Engineer: The target is a DUF721 domain-containing protein: MQKKNSQPISKAMSDFFSANSELKMKLAEYRAVNGWNEVLGEGVSKYTRNVYFRRNILYVQLSSAVLRAELLMNKKGLIDKINEYAESPVVKDIVLR

The starting binder is an antibody Fv: VH: QVQLQESGPGLVKPSETLSLTCTVSGFSASNYVVHWVRQAPGKGLEWLGVILNPDETHYNTPFTSRLTISVDTSKNQFSLKLSSVTAADTAVYYCARGELGVLVHWGQGTLVTVSS VL: EIVLTQSPDFQSVTPKEKVTITCRASQSIDTILHWYQQKPDQSPKLLIKHASTLESGIPSRFSGSGSGTDFTLTINSLEAEDAATYYCQQTESDPYTFGQGTKLEIK

Modelled complex:
């Protein structure tokens, strides 16, 4: 019984690709948030109070003004590392508070 | 290779201003923060402060009225000025580069003596 | 301001012995405490960062532990070259502060 109902299968494949596209986007956002702690290591994560993502901006709350200054001096590199971990260029900017 | 070197006068008269320079090489002053620490003879280490950018400095509480820390990125230099000095300000002065908030690379230190 | 109190102030020890130095913070600093070694007429040298992370190039006989307010630097099988003054430092909050130091002599 091969290929007896291709229209439901075709619609199911289309719905799957749409959900996968949304899932890939949400996964990339999730990875960007997790990437902060996973990529930058213990020396950064110990000072990190909160990380969230909104409209292509990664927001990070740090408990150290010194660390914030050091990270801001290399912001482009941070964006590149986080996007590499996320496997998508979802982060356009990082706001360190 | 990362290097920091303190320089300045070894002797300063009481009530005058102590002025030091930290010249750095192997990295750009625009990419790292540098802290100042001092050590009175036979005593422990005392954190003085840090410059985060030209408009933001953090000083240890006893020094907020007397201490000025600055940076000249074009010369790869950090500077420290301490006004109205007394004999209690006699110390070895260090600059140290921060790495994620931790002081990894230190200068050799320069002794400043406050005496008549 | 966070006060760090080290113990002991001074210790004379025999080579190959285990040495323990403590640092107590006046309030919780999580694990945001670092250990430095300073030999006579030299600059401080970082040994351990964030309570327990050994700095690259530091011998494995050095270790650190602790969190909150109580921290320990341990030297397993002390060597003659370990004669120095040891300082803890917190960077959890401004102003950054150091302990008063612990001087180790080799006997």
């Amino acid at each position: 019984m091969q290929k007896k109902n291709s229209q439901p299968i075709s619609k199911a494949m289309s719905d799957f690709f749409s959900a996968n596209s949304e899932l890939k986007m949400k996964l990339a956002e999730y990875r960007a948030v997790n990437g902060w702690n996973e990529v930058l290591g213990e020396g950064v994560s110990k000072y990190t109070r909160n990380v969230y993502f909104r409209r292509n901006i990664l927001y990070v709350q740090l408990s150290s003004a010194v660390l914030r200054a050091e990270l801001l001096m290399n912001k482009k590199g941070l964006i590149d590392k986080i996007n590499e971990y996320a496997e998508s260029p979802v982060v356009k900017d990082i706001v360190l508070r | 290779q990362v290097q920091l070197q303190e320089s300045g006068p070894g002797l300063v008269k009481p009530s005058e201003t102590l002025s030091l320079t930290c010249t750095v090489s192997g990295f750009s002053a625009s990419n790292y923060v540098v802290h100042w620490v001092r050590q009175a003879p036979g005593k422990g280490l005392e954190w003085l402060g840090v410059i985060l950018n030209p408009d933001e400095t953090h000083y240890n509480t006893p020094f907020t009225s007397r201490l000025t820390i600055s940076v000249d990125t074009s010369k790869n230099q950090f500077s420290l000025k301490l006004s109205s000095v007394t004999a209690a300000d006699t110390a070895v002065y260090y600059c140290a580069r921060g790495e994620l908030g931790v002081l990894v690379h230190w200068g050799q230190g320069t002794l400043v003596t406050v005496s008549s | 301001e966070i006060v760090l109190t080290q113990s002991p102030d001074f210790q004379s020890v025999t080579p190959k012995e285990k040495v323990t130095i403590t640092c107590r913070a006046s309030q919780s600093i999580d694990t945001i405490l670092h250990w430095y070694q300073q030999k006579p007429d030299q600059s401080p040298k970082l040994l351990i960062k964030h309570a327990s992370t050994l700095e690259s190039g530091i011998p494995s006989r050095f270790s650190g532990s602790g969190s909150g307010t109580d921290f320990t630097l341990t030297i397993n099988s002390l060597e003659a070259e370990d004669a120095a003054t040891y300082y803890c430092q917190q960077t959890e909050s401004d102003p950054y502060t150091f302990g008063q130091g612990t001087k180790l002599e080799i006997k």

Where do they meet?

Analyst: On a mostly helical surface, around target Gly43 to Tyr47 and Ser63 to Met73. The heavy chain covers a hydrophobic patch around Val66 and Leu67 and reaches Arg68 and Glu70, while the light chain meets Lys46, Tyr47 and Val66. Binder residues carry H: for heavy or L: for light, target residues have no prefix, and numbering is sequential along each chain. Every structure and binding effect here is computed rather than measured.

Engineer: The first step changes H:valine 33 to aspartate and L:threonine 91 to leucine. The valine rests against Glu70 and Met73, and the threonine hydrogen-bonds to Tyr47. Should we consider this a downgrade from the start?

Analyst: Yes, a large predicted downgrade, with no reliable placement on the target. Aspartate may repel Glu70, and leucine cannot make the side-chain hydrogen bond, so either could be responsible. The starting design remains the current lead.

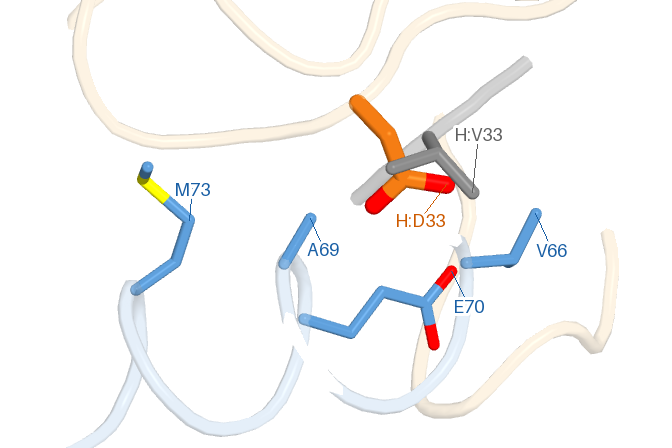
H:valine 33 to aspartate near Glu70 and Met73, with the old side chain gray, the new one orange and target residues blue. In every panel, a dashed line is a polar contact in that particular model; the text follows the consensus of the predictions, so the two can differ.

Engineer: What happens to binding if we change H:glycine 98 to serine and H:glycine 101 to alanine? Both graze Glu70, and H:Gly101 also brushes Val66.

Analyst: It is predicted to improve greatly, and this becomes the current lead. H:Ser98 hydrogen-bonds to Glu70, while H:Ala101 sits against Val66 and bonds to Glu70 through its backbone. H:Val33 gains Ala69, and L:His50 loses Gly43. These small additions probably fill spare room without crowding.

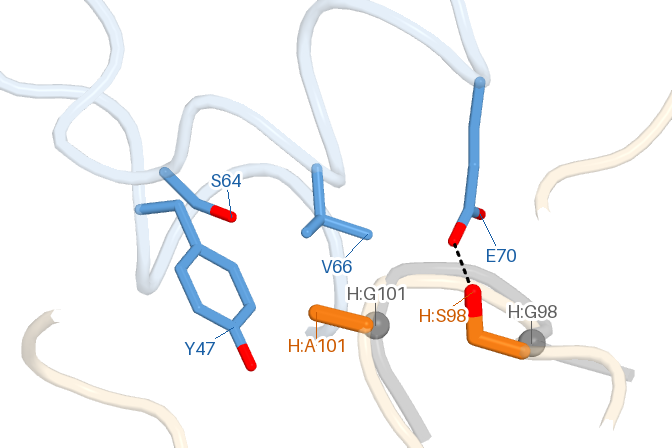
H:glycine 98 to serine and H:glycine 101 to alanine, with Val66 and Glu70.

Engineer: L:Tyr96 leans on Val66. Is my colleague right that changing L:tyrosine 96 to arginine gives poorer binding?

Analyst: Yes, the prediction is far poorer, and no dependable complex emerges. A flexible, charged side chain is probably a bad substitute for a ring beside hydrophobic Val66.

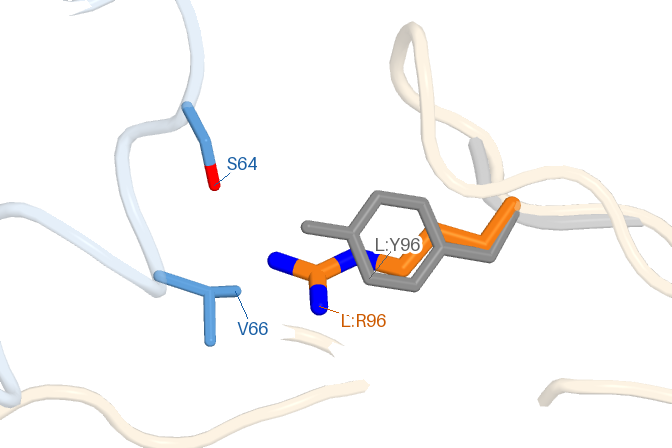
L:tyrosine 96 to arginine, overlaid on the earlier design's pose, with Ser64 and Val66.

Engineer: Take L:isoleucine 32 to arginine with L:tyrosine 96 to phenylalanine. The old residues contact Tyr47 and Val66, respectively. Gain, loss or neutral?

Analyst: A large predicted loss. Both contacts survive, and L:Arg32 adds a hydrogen bond to the Lys46 backbone. However, L:Thr31 loses its bond to Lys46, and L:His50 loses its Lys46 contact and a bond to Tyr47. Arginine's bulk and charge may unsettle this cluster, though the missing tyrosine hydroxyl could also matter.

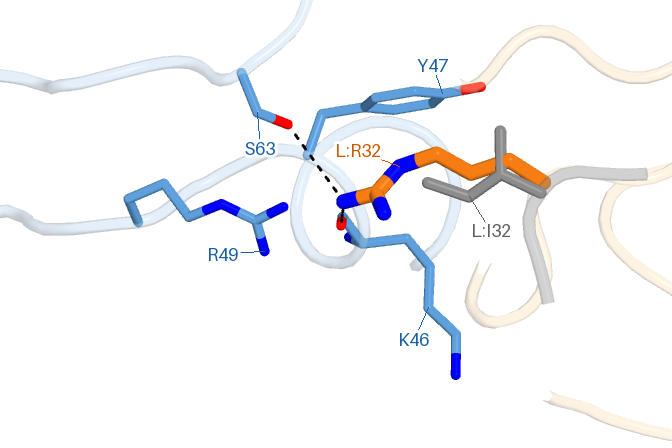
L:isoleucine 32 to arginine, with Lys46 and Tyr47.

Engineer: What does changing L:threonine 91 to serine do to the strength of the complex? That threonine hydrogen-bonds to Tyr47.

Analyst: It strengthens the modelled complex, so the mutation joins the current lead. Serine keeps the bond, although L:Tyr96 slips off Val66. Shedding a methyl group may let the hydroxyl sit more comfortably.

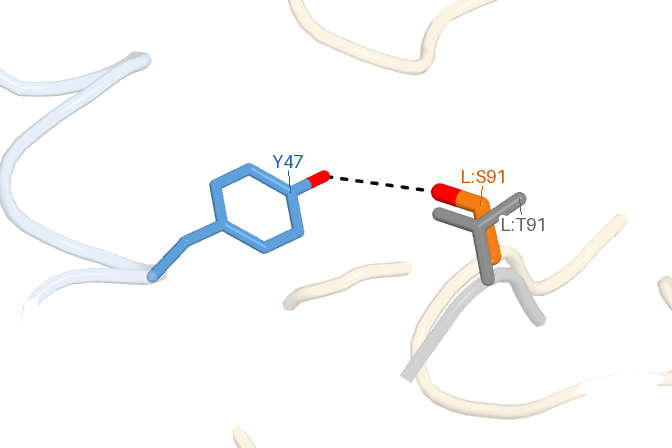
L:threonine 91 to serine, beside Tyr47.

Engineer: Next come H:serine 98 to glycine and L:glutamate 92 to tyrosine. The serine bonds to Glu70, while the glutamate only skims Ser63. Is this a downgrade?

Analyst: No, essentially a lateral move in the predictions, and the current lead stands. H:Gly98 hardly reaches Glu70, and L:Tyr92 finds no lasting partner. L:Ile32 gains Lys46, but H:Leu100 loses Gly43, H:Ala101 loses Val66, and L:His50 loses its Tyr47 bond. The serine's bond may be dispensable, unless the second mutation masks its loss.

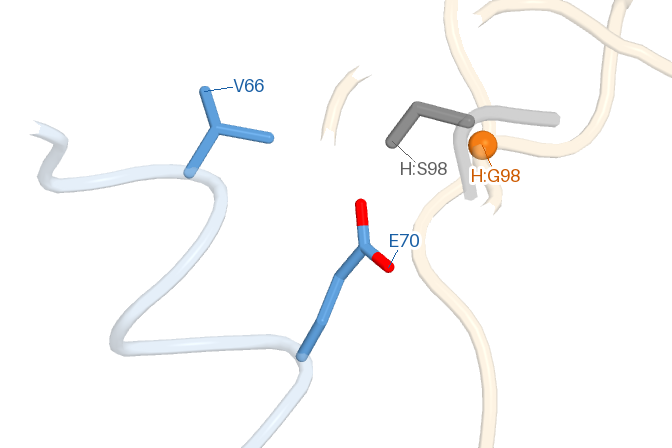
H:serine 98 to glycine, with Val66 and Glu70.

Engineer: H:Asn31 just brushes Met73. What happens if we go with H:asparagine 31 to lysine?

Analyst: Nothing really; predicted binding is roughly unchanged, and asparagine stays. Lysine makes the same glancing contact, suggesting that this position is peripheral.

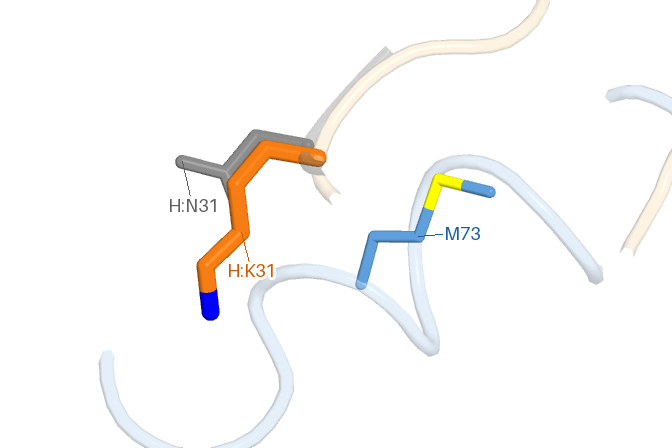
H:asparagine 31 to lysine, near Met73.

Engineer: My colleague expects poorer binding from H:asparagine 31 to histidine with H:leucine 52 to tyrosine. The asparagine grazes Met73, and the leucine covers Ala65, Val66 and Ala69. Do you agree?

Analyst: Yes, the prediction sides with your colleague. Both new residues keep those contacts, but the salt bridge from H:Glu56 to Arg68 disappears, as does the packing of L:His50 against Tyr47. The larger tyrosine might shift the fit, though this step cannot separate the mutations.

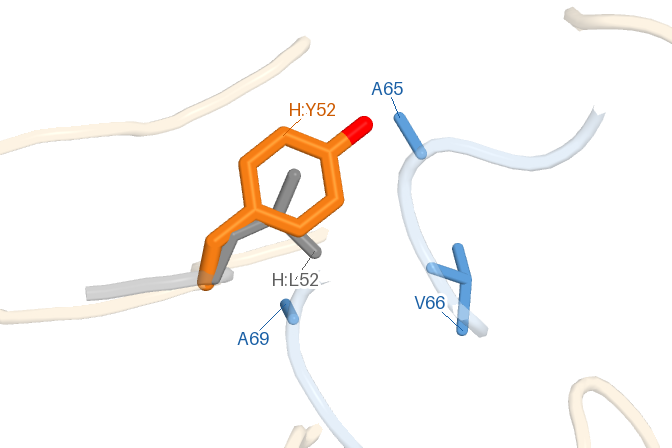
H:leucine 52 to tyrosine, with Ala65, Val66 and Ala69.

Engineer: H:Leu100 lies against Gly43, Val44 and Leu67, H:Ala101 against Tyr47 and Val66, and both backbones bond to Glu70. Would you label H:leucine 100 to alanine plus H:alanine 101 to glycine a gain, a loss or neutral?

Analyst: A heavy predicted loss, leaving no trustworthy bound arrangement. Trimming both side chains probably removes too much hydrophobic contact from the middle of the site.

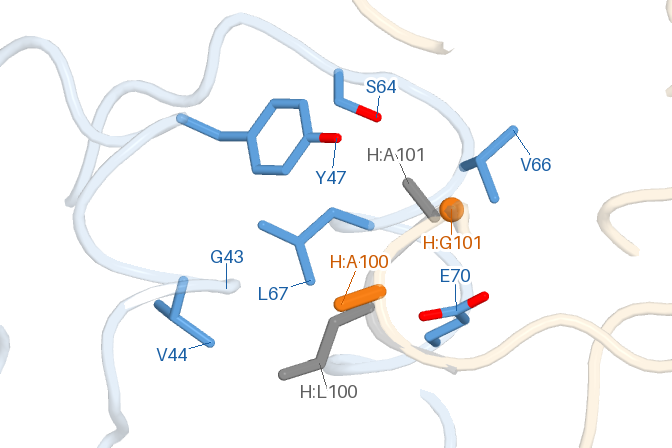
H:leucine 100 to alanine and H:alanine 101 to glycine, with Val44, Tyr47, Val66, Leu67 and Glu70.

Engineer: H:Glu56 forms that salt bridge with Arg68. What does H:glutamate 56 to tyrosine do to the complex?

Analyst: It is expected to weaken it sharply, and the binder's position becomes uncertain. Tyrosine cannot supply the negative charge, so this single mutation suggests that the salt bridge is an important anchor.

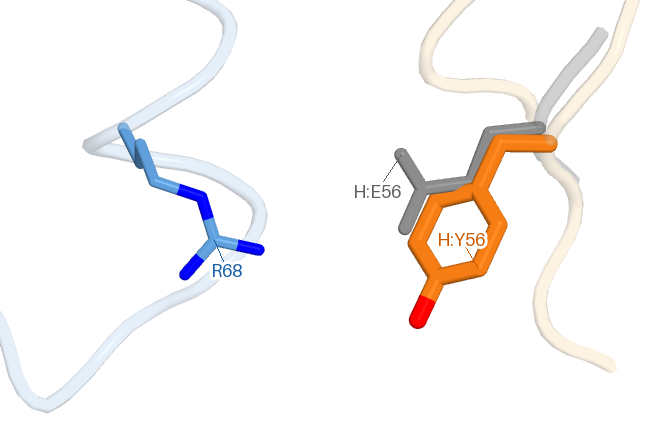
H:glutamate 56 to tyrosine, beside Arg68.

Engineer: Should H:leucine 100 to arginine count as a downgrade? It replaces the side chain touching Gly43, Val44 and Leu67.

Analyst: Yes, a predicted downgrade. Arginine retains Val44, Leu67 and the backbone bond to Glu70, but not Gly43. It adds a hydrogen bond to the Leu40 backbone, and H:Val50 gains Val66. Those additions probably do not repay the cost of putting a charge against a hydrophobic patch.

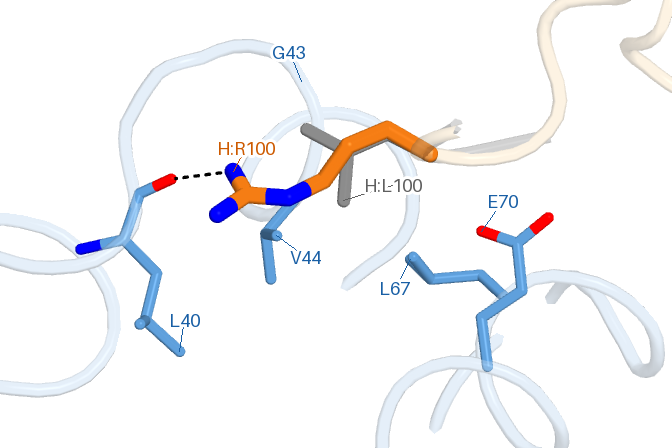
H:leucine 100 to arginine, with Leu40, Val44, Leu67 and Glu70.

Engineer: What happens with H:leucine 52 to phenylalanine and H:leucine 100 to phenylalanine? The first leucine covers Ala65, Val66 and Ala69, the second Gly43, Val44 and Leu67.

Analyst: Computed binding gets much weaker. The rings touch the same residues and the Glu70 backbone bond persists, so the contacts do not explain it. One or both sites may suit leucine's shape better than a broad, flat ring.

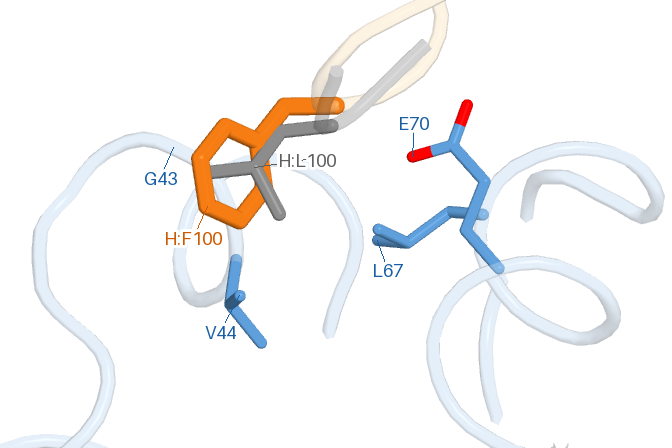
H:leucine 100 to phenylalanine, with Gly43, Val44, Leu67 and Glu70.

Engineer: Consider H:leucine 52 to tyrosine alone, again facing Ala65, Val66 and Ala69. Is it true, as my colleague thinks, that it binds more poorly than the current lead?

Analyst: Yes, according to the prediction. The contacts are unchanged and offer no explanation, but this mutation is harmful by itself. Every variant with a ring here fares worse, which suggests limited room.

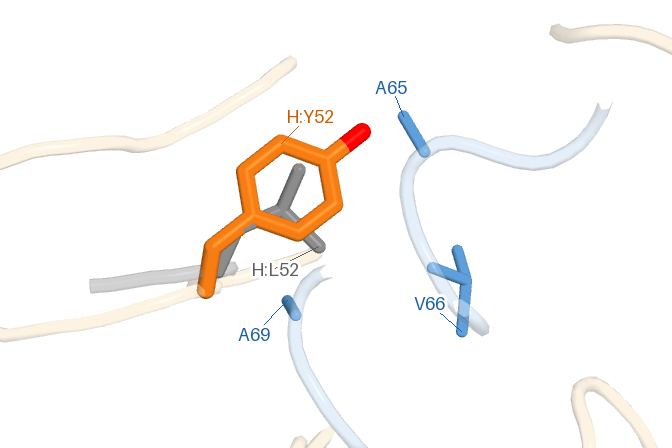
H:leucine 52 to tyrosine, facing Ala65, Val66 and Ala69.

Engineer: Now take H:alanine 101 to glutamate with L:threonine 31 to tryptophan. The alanine touches Tyr47 and Val66 and bonds to Glu70; the threonine bonds to Lys46. Gain, loss or neutral?

Analyst: A large computed loss. H:Glu101 keeps those contacts, reaches Leu67 and hydrogen-bonds to Ser64. L:Trp31 trades the hydrogen bond for packing against Glu42 and Lys46. L:Asp30 gains a salt bridge to Lys46, and L:Ser91 a backbone bond to Tyr47. Yet H:Leu100 loses Gly43 and Leu67, and L:His50 loses Lys46. Burying a charge or accommodating tryptophan may cost more than the new contacts return.

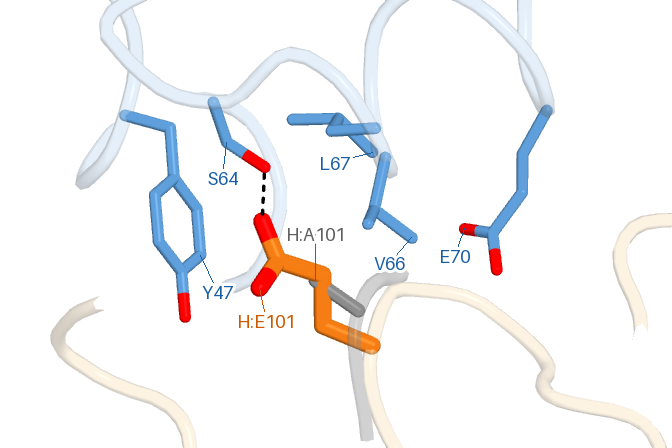
H:alanine 101 to glutamate, with Tyr47, Ser64, Val66, Leu67 and Glu70.

Engineer: What do L:glutamate 92 to valine and L:aspartate 94 to glutamate do to the complex's strength? L:Glu92 skims Ser63, and L:Asp94 has no consistent target contact.

Analyst: They are predicted to strengthen it, and both enter the current lead. L:Val92 still only skims Ser63, while L:Glu94 brushes Ala65 and Val66. H:Val50 gains Val66, L:Ile32 gains Lys46, and L:Ser91 adds a backbone bond to Tyr47. Meanwhile H:Leu100 leaves Gly43 and L:His50 leaves Tyr47. The benefit may come from an indirect resettling of the interface, and neither mutation can be credited alone.

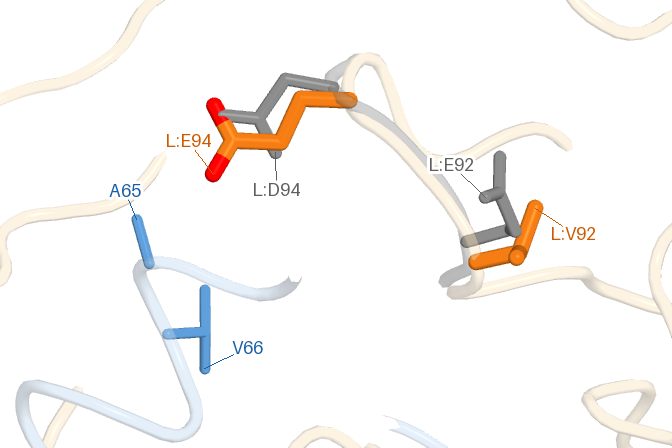
L:glutamate 92 to valine and L:aspartate 94 to glutamate, with Ala65 and Val66.

Engineer: H:His35 rests on Val66. Would H:histidine 35 to tryptophan be a downgrade?

Analyst: Yes, predicted binding falls, so histidine stays. Tryptophan still meets Val66, and L:Tyr96 regains it, but H:Val33 loses Ala69 and Met73, and L:Ser91 loses its backbone bond to Tyr47. The larger ring probably displaces its neighbours.

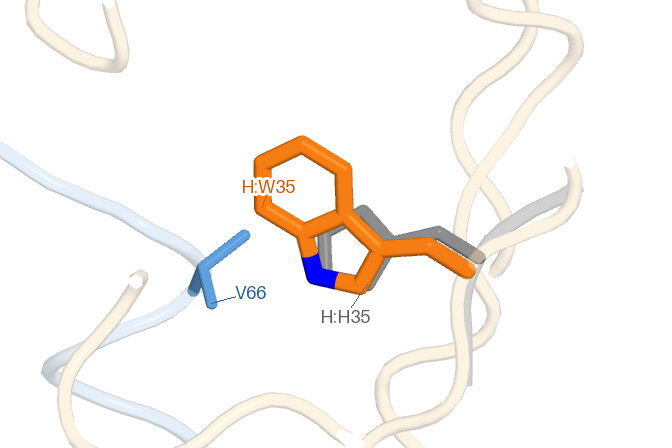
H:histidine 35 to tryptophan, beside Val66.

Engineer: Which design comes out best overall?

Analyst: The one carrying H:Ser98, H:Ala101, L:Ser91, L:Val92 and L:Glu94. It is predicted to bind far better than the start, and its interface is modelled with confidence.

Its sequence is: VH: QVQLQESGPGLVKPSETLSLTCTVSGFSASNYVVHWVRQAPGKGLEWLGVILNPDETHYNTPFTSRLTISVDTSKNQFSLKLSSVTAADTAVYYCARSELAVLVHWGQGTLVTVSS VL: EIVLTQSPDFQSVTPKEKVTITCRASQSIDTILHWYQQKPDQSPKLLIKHASTLESGIPSRFSGSGSGTDFTLTINSLEAEDAATYYCQQSVSEPYTFGQGTKLEIK

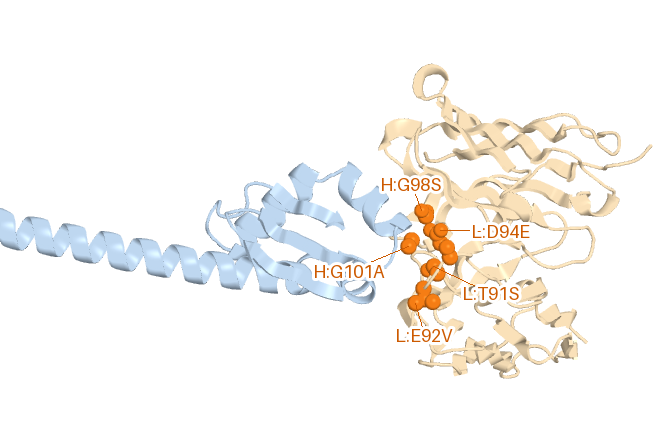
The whole final complex, with the target pale blue, the binder pale orange and side chains that differ from the start as orange spheres.

Engineer: So what does this target want from a binder?

Analyst: The predictions favor modestly sized side chains over its hydrophobic patch: H:Leu100 on Val44 and Leu67, H:Leu52 across Ala65, Val66 and Ala69, H:Val33 at Ala69 and Met73, and H:Ala101, H:His35 and H:Val50 around Val66. They also favor matched polar partners, with an acid at H:56 for Arg68, small hydroxyl residues at L:91 for Tyr47 and L:31 for Lys46, and the backbone of H:100 and H:101 for Glu70, joined by H:Ser98.

They argue against larger rings at H:35 and H:52, arginine at H:100 or L:96, and shrinking H:100 and H:101 together. Acids at H:33 or H:101, phenylalanine at H:100 and bulky replacements at L:31 or L:32 are suspect too, though they appear only in paired mutations. Small adjustments that preserve the hydrophobic fit and the salt bridge fare best in the predictions, even when larger side chains offer more contacts.